Researcher: One loop aspartate on the target meets two arginines and a serine from our minibinder. The target is a beta/gamma crystallin 'Greek key' domain-containing protein from Aureobasidium.

Target sequence: MHFFTAAFSLFAAAATAFPTKPNFLTLPVSRDAGNVYVCTDANFTGHCEYLKQPLDTCVVLPDSLSKKVSSFGPDAGSTCLLMQGSCNDAMPYRQASYPGISDLRNVTFDDMATSFICLHQ

Starting binder: DERRERRFQFARMVIESRLKRRGMSSAEAERRAEEIAREKVGNGDLSRPLSDLIREALEELAQ

Co-folded model of the target and the binder:
């Protein structure tokens, strides 16, 4: 009874054609989420919604929240701009990062927000 | 001018976010975003919508 196994398959590490120095301007954009917890009363009370969207995405608040926001809670890893008006020019906004702003009266922005955008930290 | 500064800072933050999401280090993204925002928005015509200027800058980055 004789047999020998000589099965050696080196993974041929084929050199891929991909550049070793990526051009950041041409790489695909990461799909990180910019989710927020938004409430109509201070200290994350009242009517609350968890809003899910990608980073760098302007979000118009639903009618249930628009001009009624009193607390605004971004998830960790993003910085969000809570805005009065659209993601357009010269509009007042407040910057928030985790754990958020528990009372928008403390920054003179209570019941003012109509939109937001969340950005990669 | 407060409005001009707000437009510049908003644009800088959005561009910086996009560069970091494409894999640029935070330090490099911050520097590049400031340069781009200054050129496209900070020195730009205040009559143009900020969203248009940012979109143009990001489209140029994608090329």
């Amino acid at each position: 009874m004789h047999f020998f196994t000589a099965a050696f398959s080196l993974f041929a590490a084929a050199a891929t054609a991909f550049p070793t120095k990526p051009n950041f301007l041409t790489l695909p954009v990461s799909r990180d989420a910019g989710n927020v917890y938004v409430c109509t009363d201070a200290n994350f009370t009242g009517h609350c919604e968890y809003l899910k969207q990608p980073l760098d995405t302007c979000v118009v608040l639903p009618d249930s929240l628009s001009k009624k926001v009193s607390s605004f809670g971004p998830d960790a890893g993003s910085t969000c701009l809570l805005m009065q008006g659209s993601c357009n020019d010269a509009m007042p906004y407040r910057q928030a990062s985790y754990p958020g702003i528990s009372d928008l009266r403390n920054v003179t922005f209570d019941d003012m927000a109509t939109s937001f955008i969340c950005l990669h930290q | 001018d407060e409005r001009r500064e707000r437009r510049f800072q908003f644009a800088r933050m959005v561009i910086e976010s996009r560069l970091k999401r494409r894999g640029m280090s935070s330090a490099e993204a911050e520097r590049r975003a400031e340069e781009i925002a200054r050129e496209k928005v900070g020195n730009g015509d205040l009559s143009r919508p900020l969203s248009d200027l940012i979109r143009e800058a990001l489209e140029e980055l994608a090329q």

How are swaps in the binder judged?

Modeller: Each mutant is compared with the parent sequence, the best design so far. Structures and outcomes alike are computed, not measured, with every effect reflecting how one predicted interface scores against another.

Researcher: What does F10->E + L50->V do? F10, on helix 1, rests against target L81, M83, Y93 and I117; L50, on helix 3, grazes target N88.

Modeller: Predicted binding is much weaker, and no reliable pose emerges. A carboxylate probably suits that hydrophobic patch poorly, though the valine may contribute.

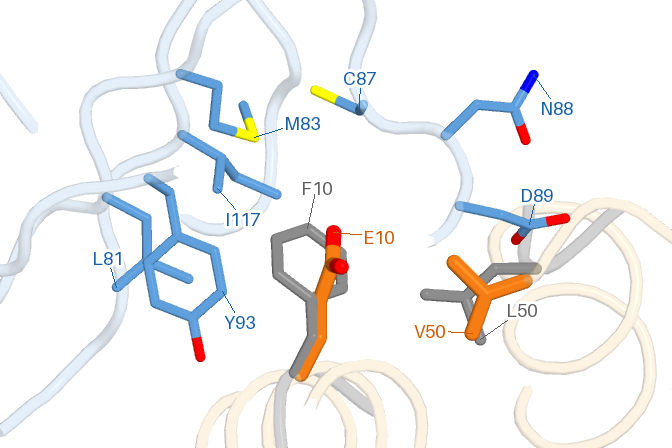
F10->E + L50->V overlaid on the parent pose near target M83, N88 and Y93, with old side chains gray, new ones orange and target residues blue. Only one of the repeated predictions is pictured each time, with dashes for its possible hydrogen bonds; the description keeps to bonds found in a majority of the models.

Researcher: And K20->R + R21->A + R22->E? K20 contacts target H120 and Q121, R21 pairs with that aspartate, D56, and R22 lies against target F24 and V29.

Modeller: The predicted effect is negative. The pose shifts: R20 still reaches both partners, A21 touches only target H120, and E22 has no lasting contact. Losing the salt bridge plausibly matters.

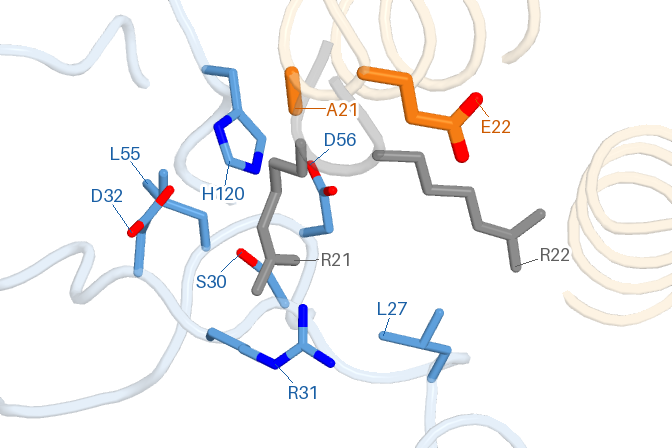
R21->A + R22->E near target L55, D56 and H120.

Researcher: What about S17->Y + R18->Q + R21->G? All three old residues engage target D56.

Modeller: This mutant is far inferior by the score and cannot be placed confidently. Both salt-bridging charges disappear, and tyrosine may crowd the site.

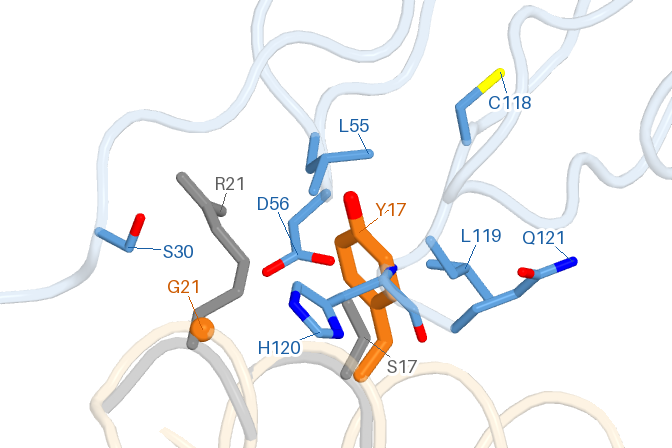
S17->Y + R21->G on the parent pose, beside target D56 and H120.

Researcher: Take K20->L + S51->Q. K20 hydrogen-bonds to the target backbone at H120 and Q121, and S51 to target N88.

Modeller: Predicted binding is weaker. In a shifted pose, Q51 still contacts target N88, while L20 merely leans on target H120. Leucine's side chain cannot hydrogen-bond, which may explain part of the loss.

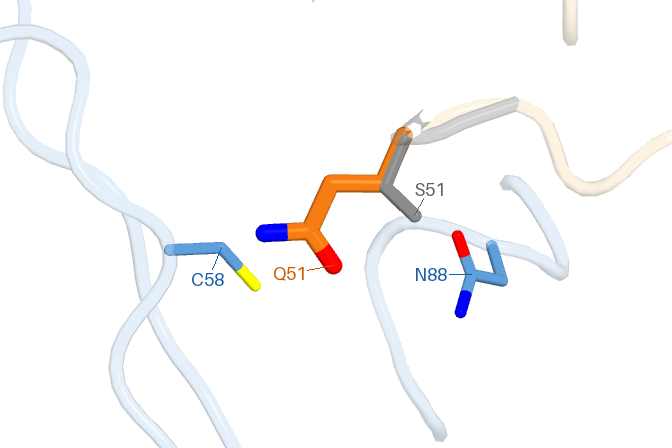
S51->Q near target C58 and N88, with the old binder overlaid on the new pose.

Researcher: How does R6->M + F10->H + S51->T fare? R6 skims target A90, M91 and Y93, F10 covers the hydrophobic patch, and S51 bonds to target N88.

Modeller: It is predicted to be very damaging, with no dependable pose. Histidine may be too polar for the patch.

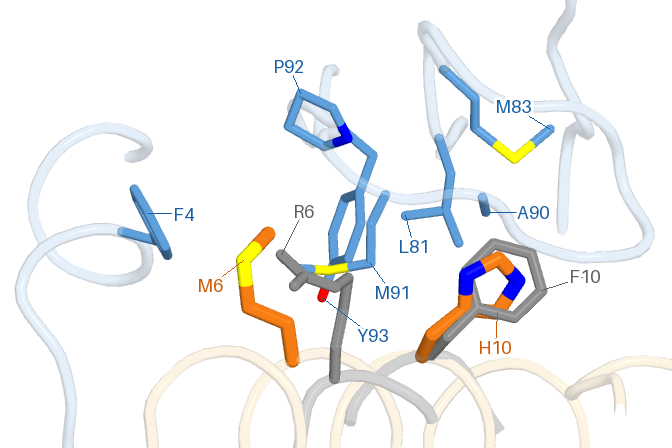
R6->M + F10->H near target M83, M91 and Y93.

Researcher: And R21->N + L50->S? R21 spans target V29, S30, L55, D56 and H120; L50 brushes target N88.

Modeller: The predicted effect is strongly negative. The binder shifts, S50 hydrogen-bonds to target D89, and N21 keeps only target H120. Short, neutral asparagine probably cannot reproduce arginine's network.

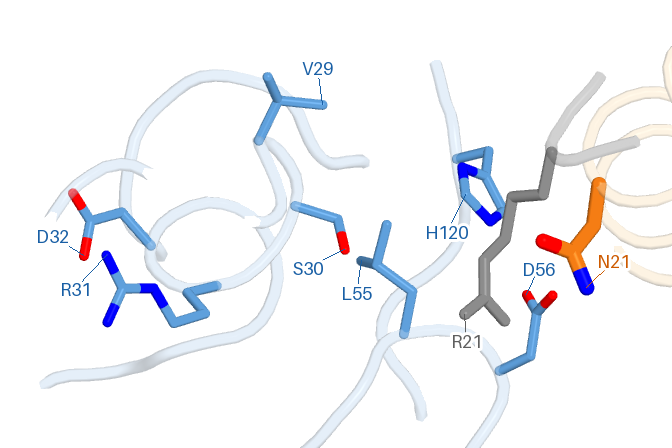
R21->N among target S30, D56 and H120.

Researcher: What of R3->I + F10->I + R22->A? R3 forms a salt bridge with target D89, F10 covers the patch, and R22 contacts target F24, L25 and V29.

Modeller: Predicted binding is much stronger, and this becomes the parent sequence. I10 nestles against target M83, A90 and Y93, while I3 and A22 make only glancing contact. Binder R6 now rests on target M91 and P92, and R18 on target D56. A smaller hydrophobe at position 10 may let the helix settle better, but no swap can be credited alone.

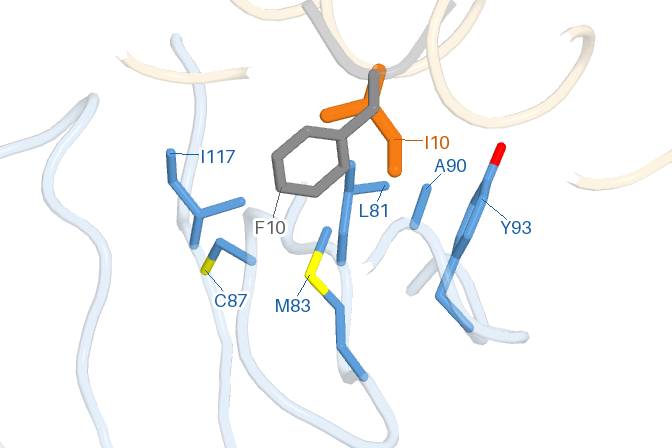
F10->I beside target M83, A90 and Y93.

Researcher: From there, what does I3->V + I10->R do? I3 grazes target A90, and I10 sits on the patch.

Modeller: By the score, it is far inferior. V3 has no stable contact; R10 touches target M83 and bonds to the target's M91 backbone. Binder R6 loses its packing on target M91, P92 and Y93, perhaps displaced by the new charge.

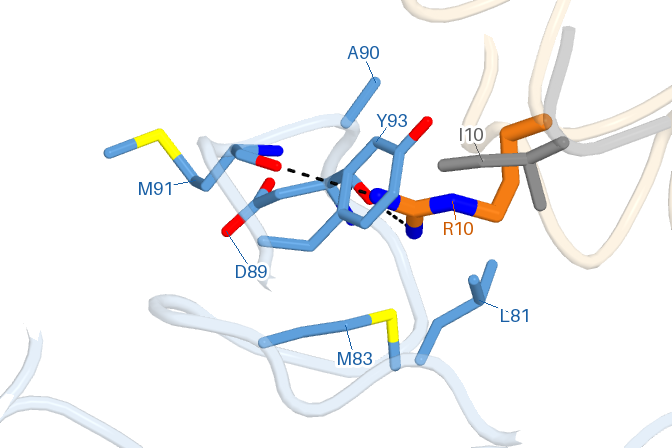
I10->R near target M83, M91 and Y93.

Researcher: And R18->E + R21->K + A22->S? R18 touches target D56, R21 now bridges target D32 and D56, and A22 skims target F24.

Modeller: Predicted binding is far weaker, and placement is uncertain. Glutamate likely repels the target's D56, and lysine may not span two aspartates as arginine does.

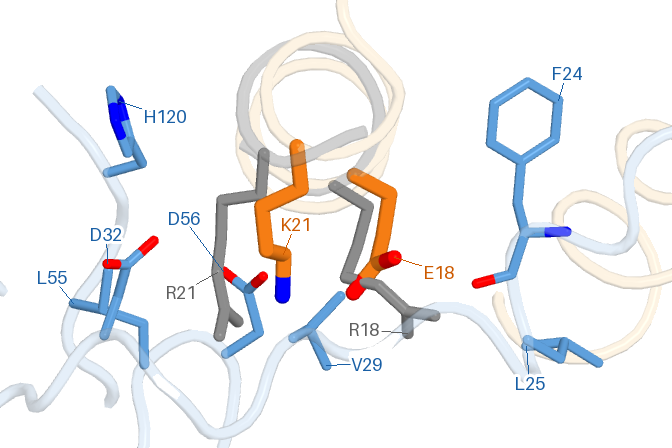
R18->E + R21->K on the parent pose, near target D32 and D56.

Researcher: Consider S17->R + L50->W. S17 contacts target D56, L119 and H120; L50's backbone bonds to target N88.

Modeller: The pair is predicted to be highly damaging. W50 spreads over a broad area including target C58, M83 and I117, but the pose moves, R17 lacks the bond to target D56, and I10 leaves target M83 and Y93. The added bulk may pry helix 1 out of position.

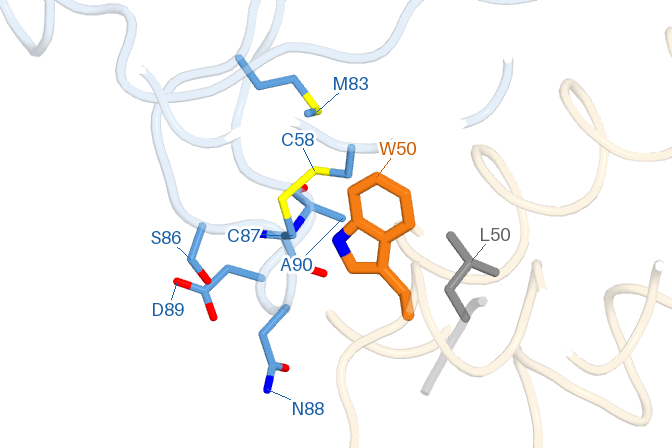
L50->W among target C58, M83, C87 and N88.

Researcher: What about S17->K + A22->M? S17 hydrogen-bonds to target D56 and H120, while A22 hardly reaches target F24.

Modeller: A large negative effect is predicted, without a trustworthy pose. Lysine may be too long for serine's niche.

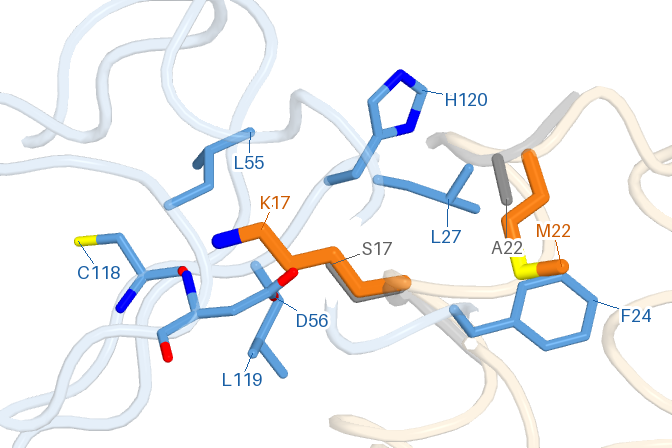
S17->K + A22->M on the parent pose, near target F24, D56 and H120.

Researcher: And R7->E + S51->T? R7 brushes target A90; S51 bonds to target N88 through both backbone and side chain.

Modeller: It scores as far inferior, with no settled pose. Glutamate might be repelled by target D89, or threonine's methyl might crowd target N88; the contacts cannot decide.

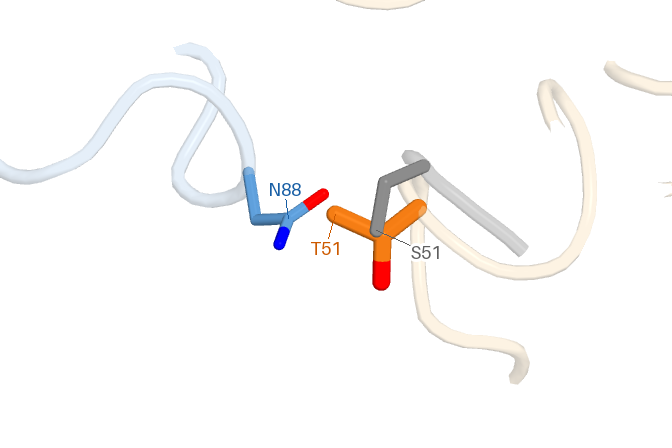
S51->T on the parent pose, beside target N88.

Researcher: How about R6->V + L19->W? R6 lies along target A90 through Y93, bonding to the A90 backbone; L19 has no regular partner.

Modeller: Much weaker binding is predicted, and the placement is unreliable. Valine probably lacks the reach for that stretch, though tryptophan could also disturb the binder.

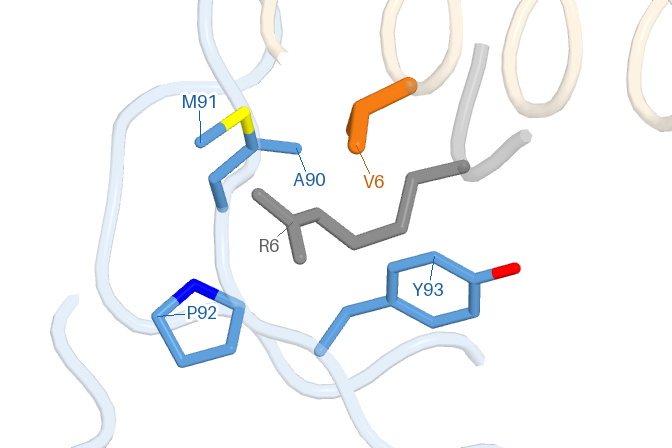
R6->V beside target A90, M91, P92 and Y93.

Researcher: And S17->Q + S51->L, replacing the serines that bond to target D56 and N88?

Modeller: That is predicted to be severely damaging, leaving no convincing pose. Both sites may need a small hydroxyl-bearing side chain.

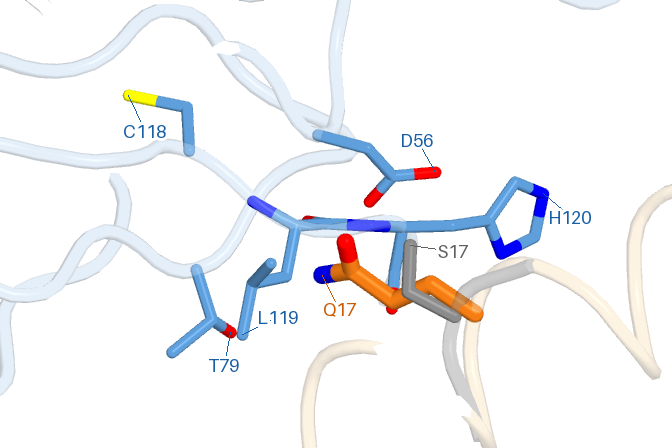
S17->Q on the parent pose, near target D56, L119 and H120.

Researcher: What does R21->E + R55->D + Q63->R do? R21 pairs with target D32 and D56; the other two make no sustained contact.

Modeller: The predicted effect is sharply negative, with no credible pose. An acid between two aspartates would probably be repelled.

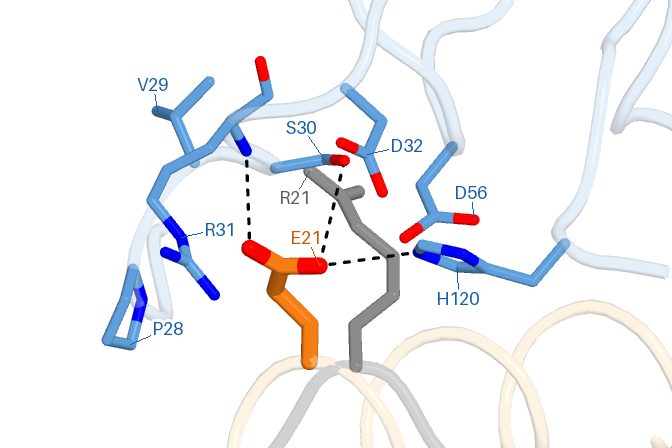
R21->E near target D32, D56 and H120.

Researcher: And A11->G + R32->H, on helices 1 and 2? Neither old residue consistently touches the target.

Modeller: This mutant is superior by the score and becomes the parent sequence. The new residues also stay off the target, but I10 gains packing on target L81, and R21 on target D32. The benefit seems indirect, and the contacts do not reveal how it arises.

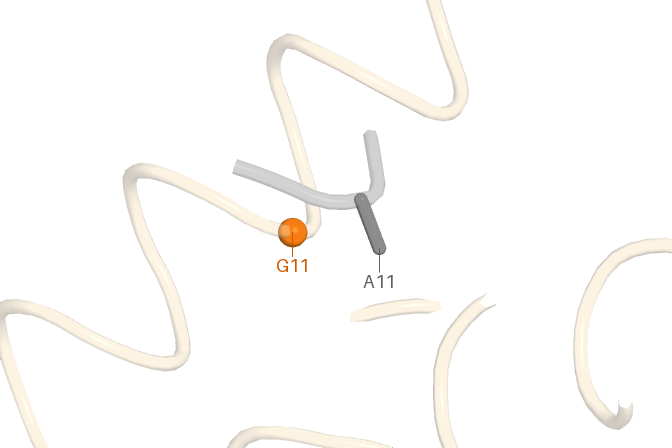
A11->G, with no target residue close enough to draw.

Researcher: What about R18->K + L50->Y? R18 forms a salt bridge with target D56, and L50 rests on target N88.

Modeller: Predicted binding is much weaker. Y50 contacts target C87 through A90, but K18 only grazes target D56, and R21 loses its bridge to target D32. Positive charge alone may not preserve this network, although tyrosine could share the blame.

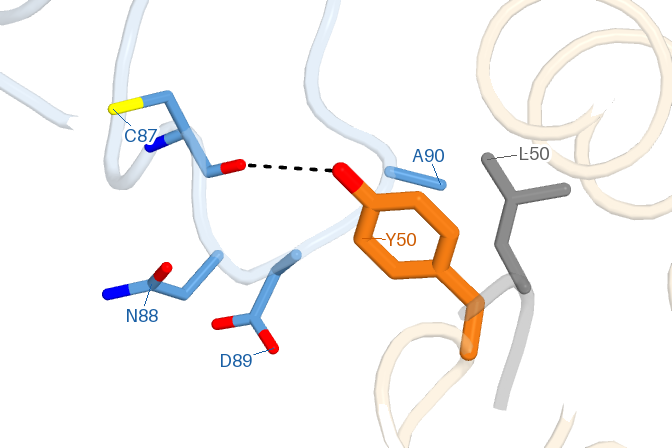
L50->Y beside target C87, N88, D89 and A90.

Researcher: And Q9->E + R18->E + M24->Q? Q9 skims target Y93, R18 pairs with target D56, and M24, in a loop, has no steady partner.

Modeller: These swaps are predicted to be very damaging, and no pose is reliable. Reversing the charge facing target D56 is the likeliest cause.

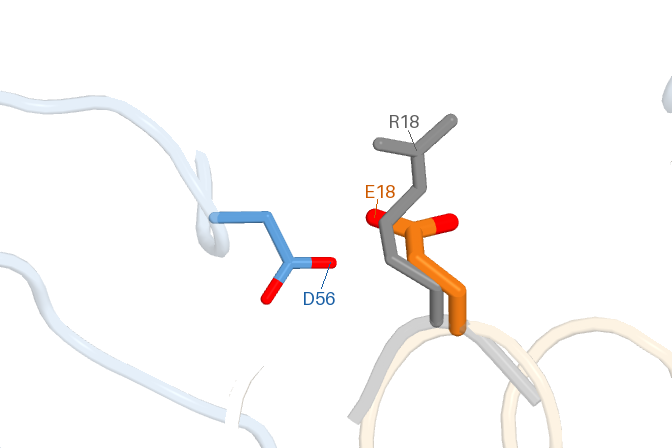
R18->E on the parent pose, beside target D56.

Researcher: Which design is best overall?

Modeller: The one carrying R3->I + F10->I + A11->G + R22->A + R32->H. Its modelled interface is confident, and its predicted binding is much stronger than the starting binder's.

Its sequence: DEIRERRFQIGRMVIESRLKRAGMSSAEAERHAEEIAREKVGNGDLSRPLSDLIREALEELAQ

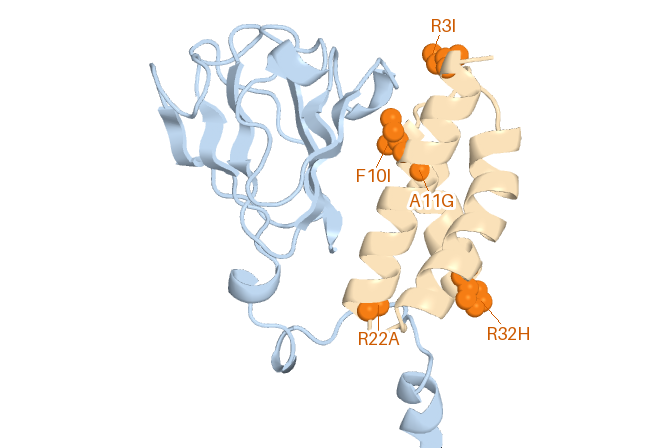
The whole final complex, target pale blue and binder pale orange, with side chains that differ from the start as orange spheres.

Researcher: So what does this target want from a binder?

Modeller: Swaps always came in groups, so preferences at single positions are inferences. The predictions favor a helix that lays hydrophobic I10 and M13 on the target's strand patch around L81 and Y93, with a long R6 along target A90 through Y93. Further along, they favor a small S17 and arginines R18 and R21 around target D56, with R21 also reaching target D32 and K20 bonding to the target's Q121 backbone. On helix 3, L50 and a small, polar S51 hold target N88.

They disfavor polar or charged residues at binder position 10, larger ones at 17 or 51, acids at 18 or 21, and aromatics at 50. Even lysine looks a doubtful substitute for those two arginines, and extra contacts appear not to pay when they disturb these anchors.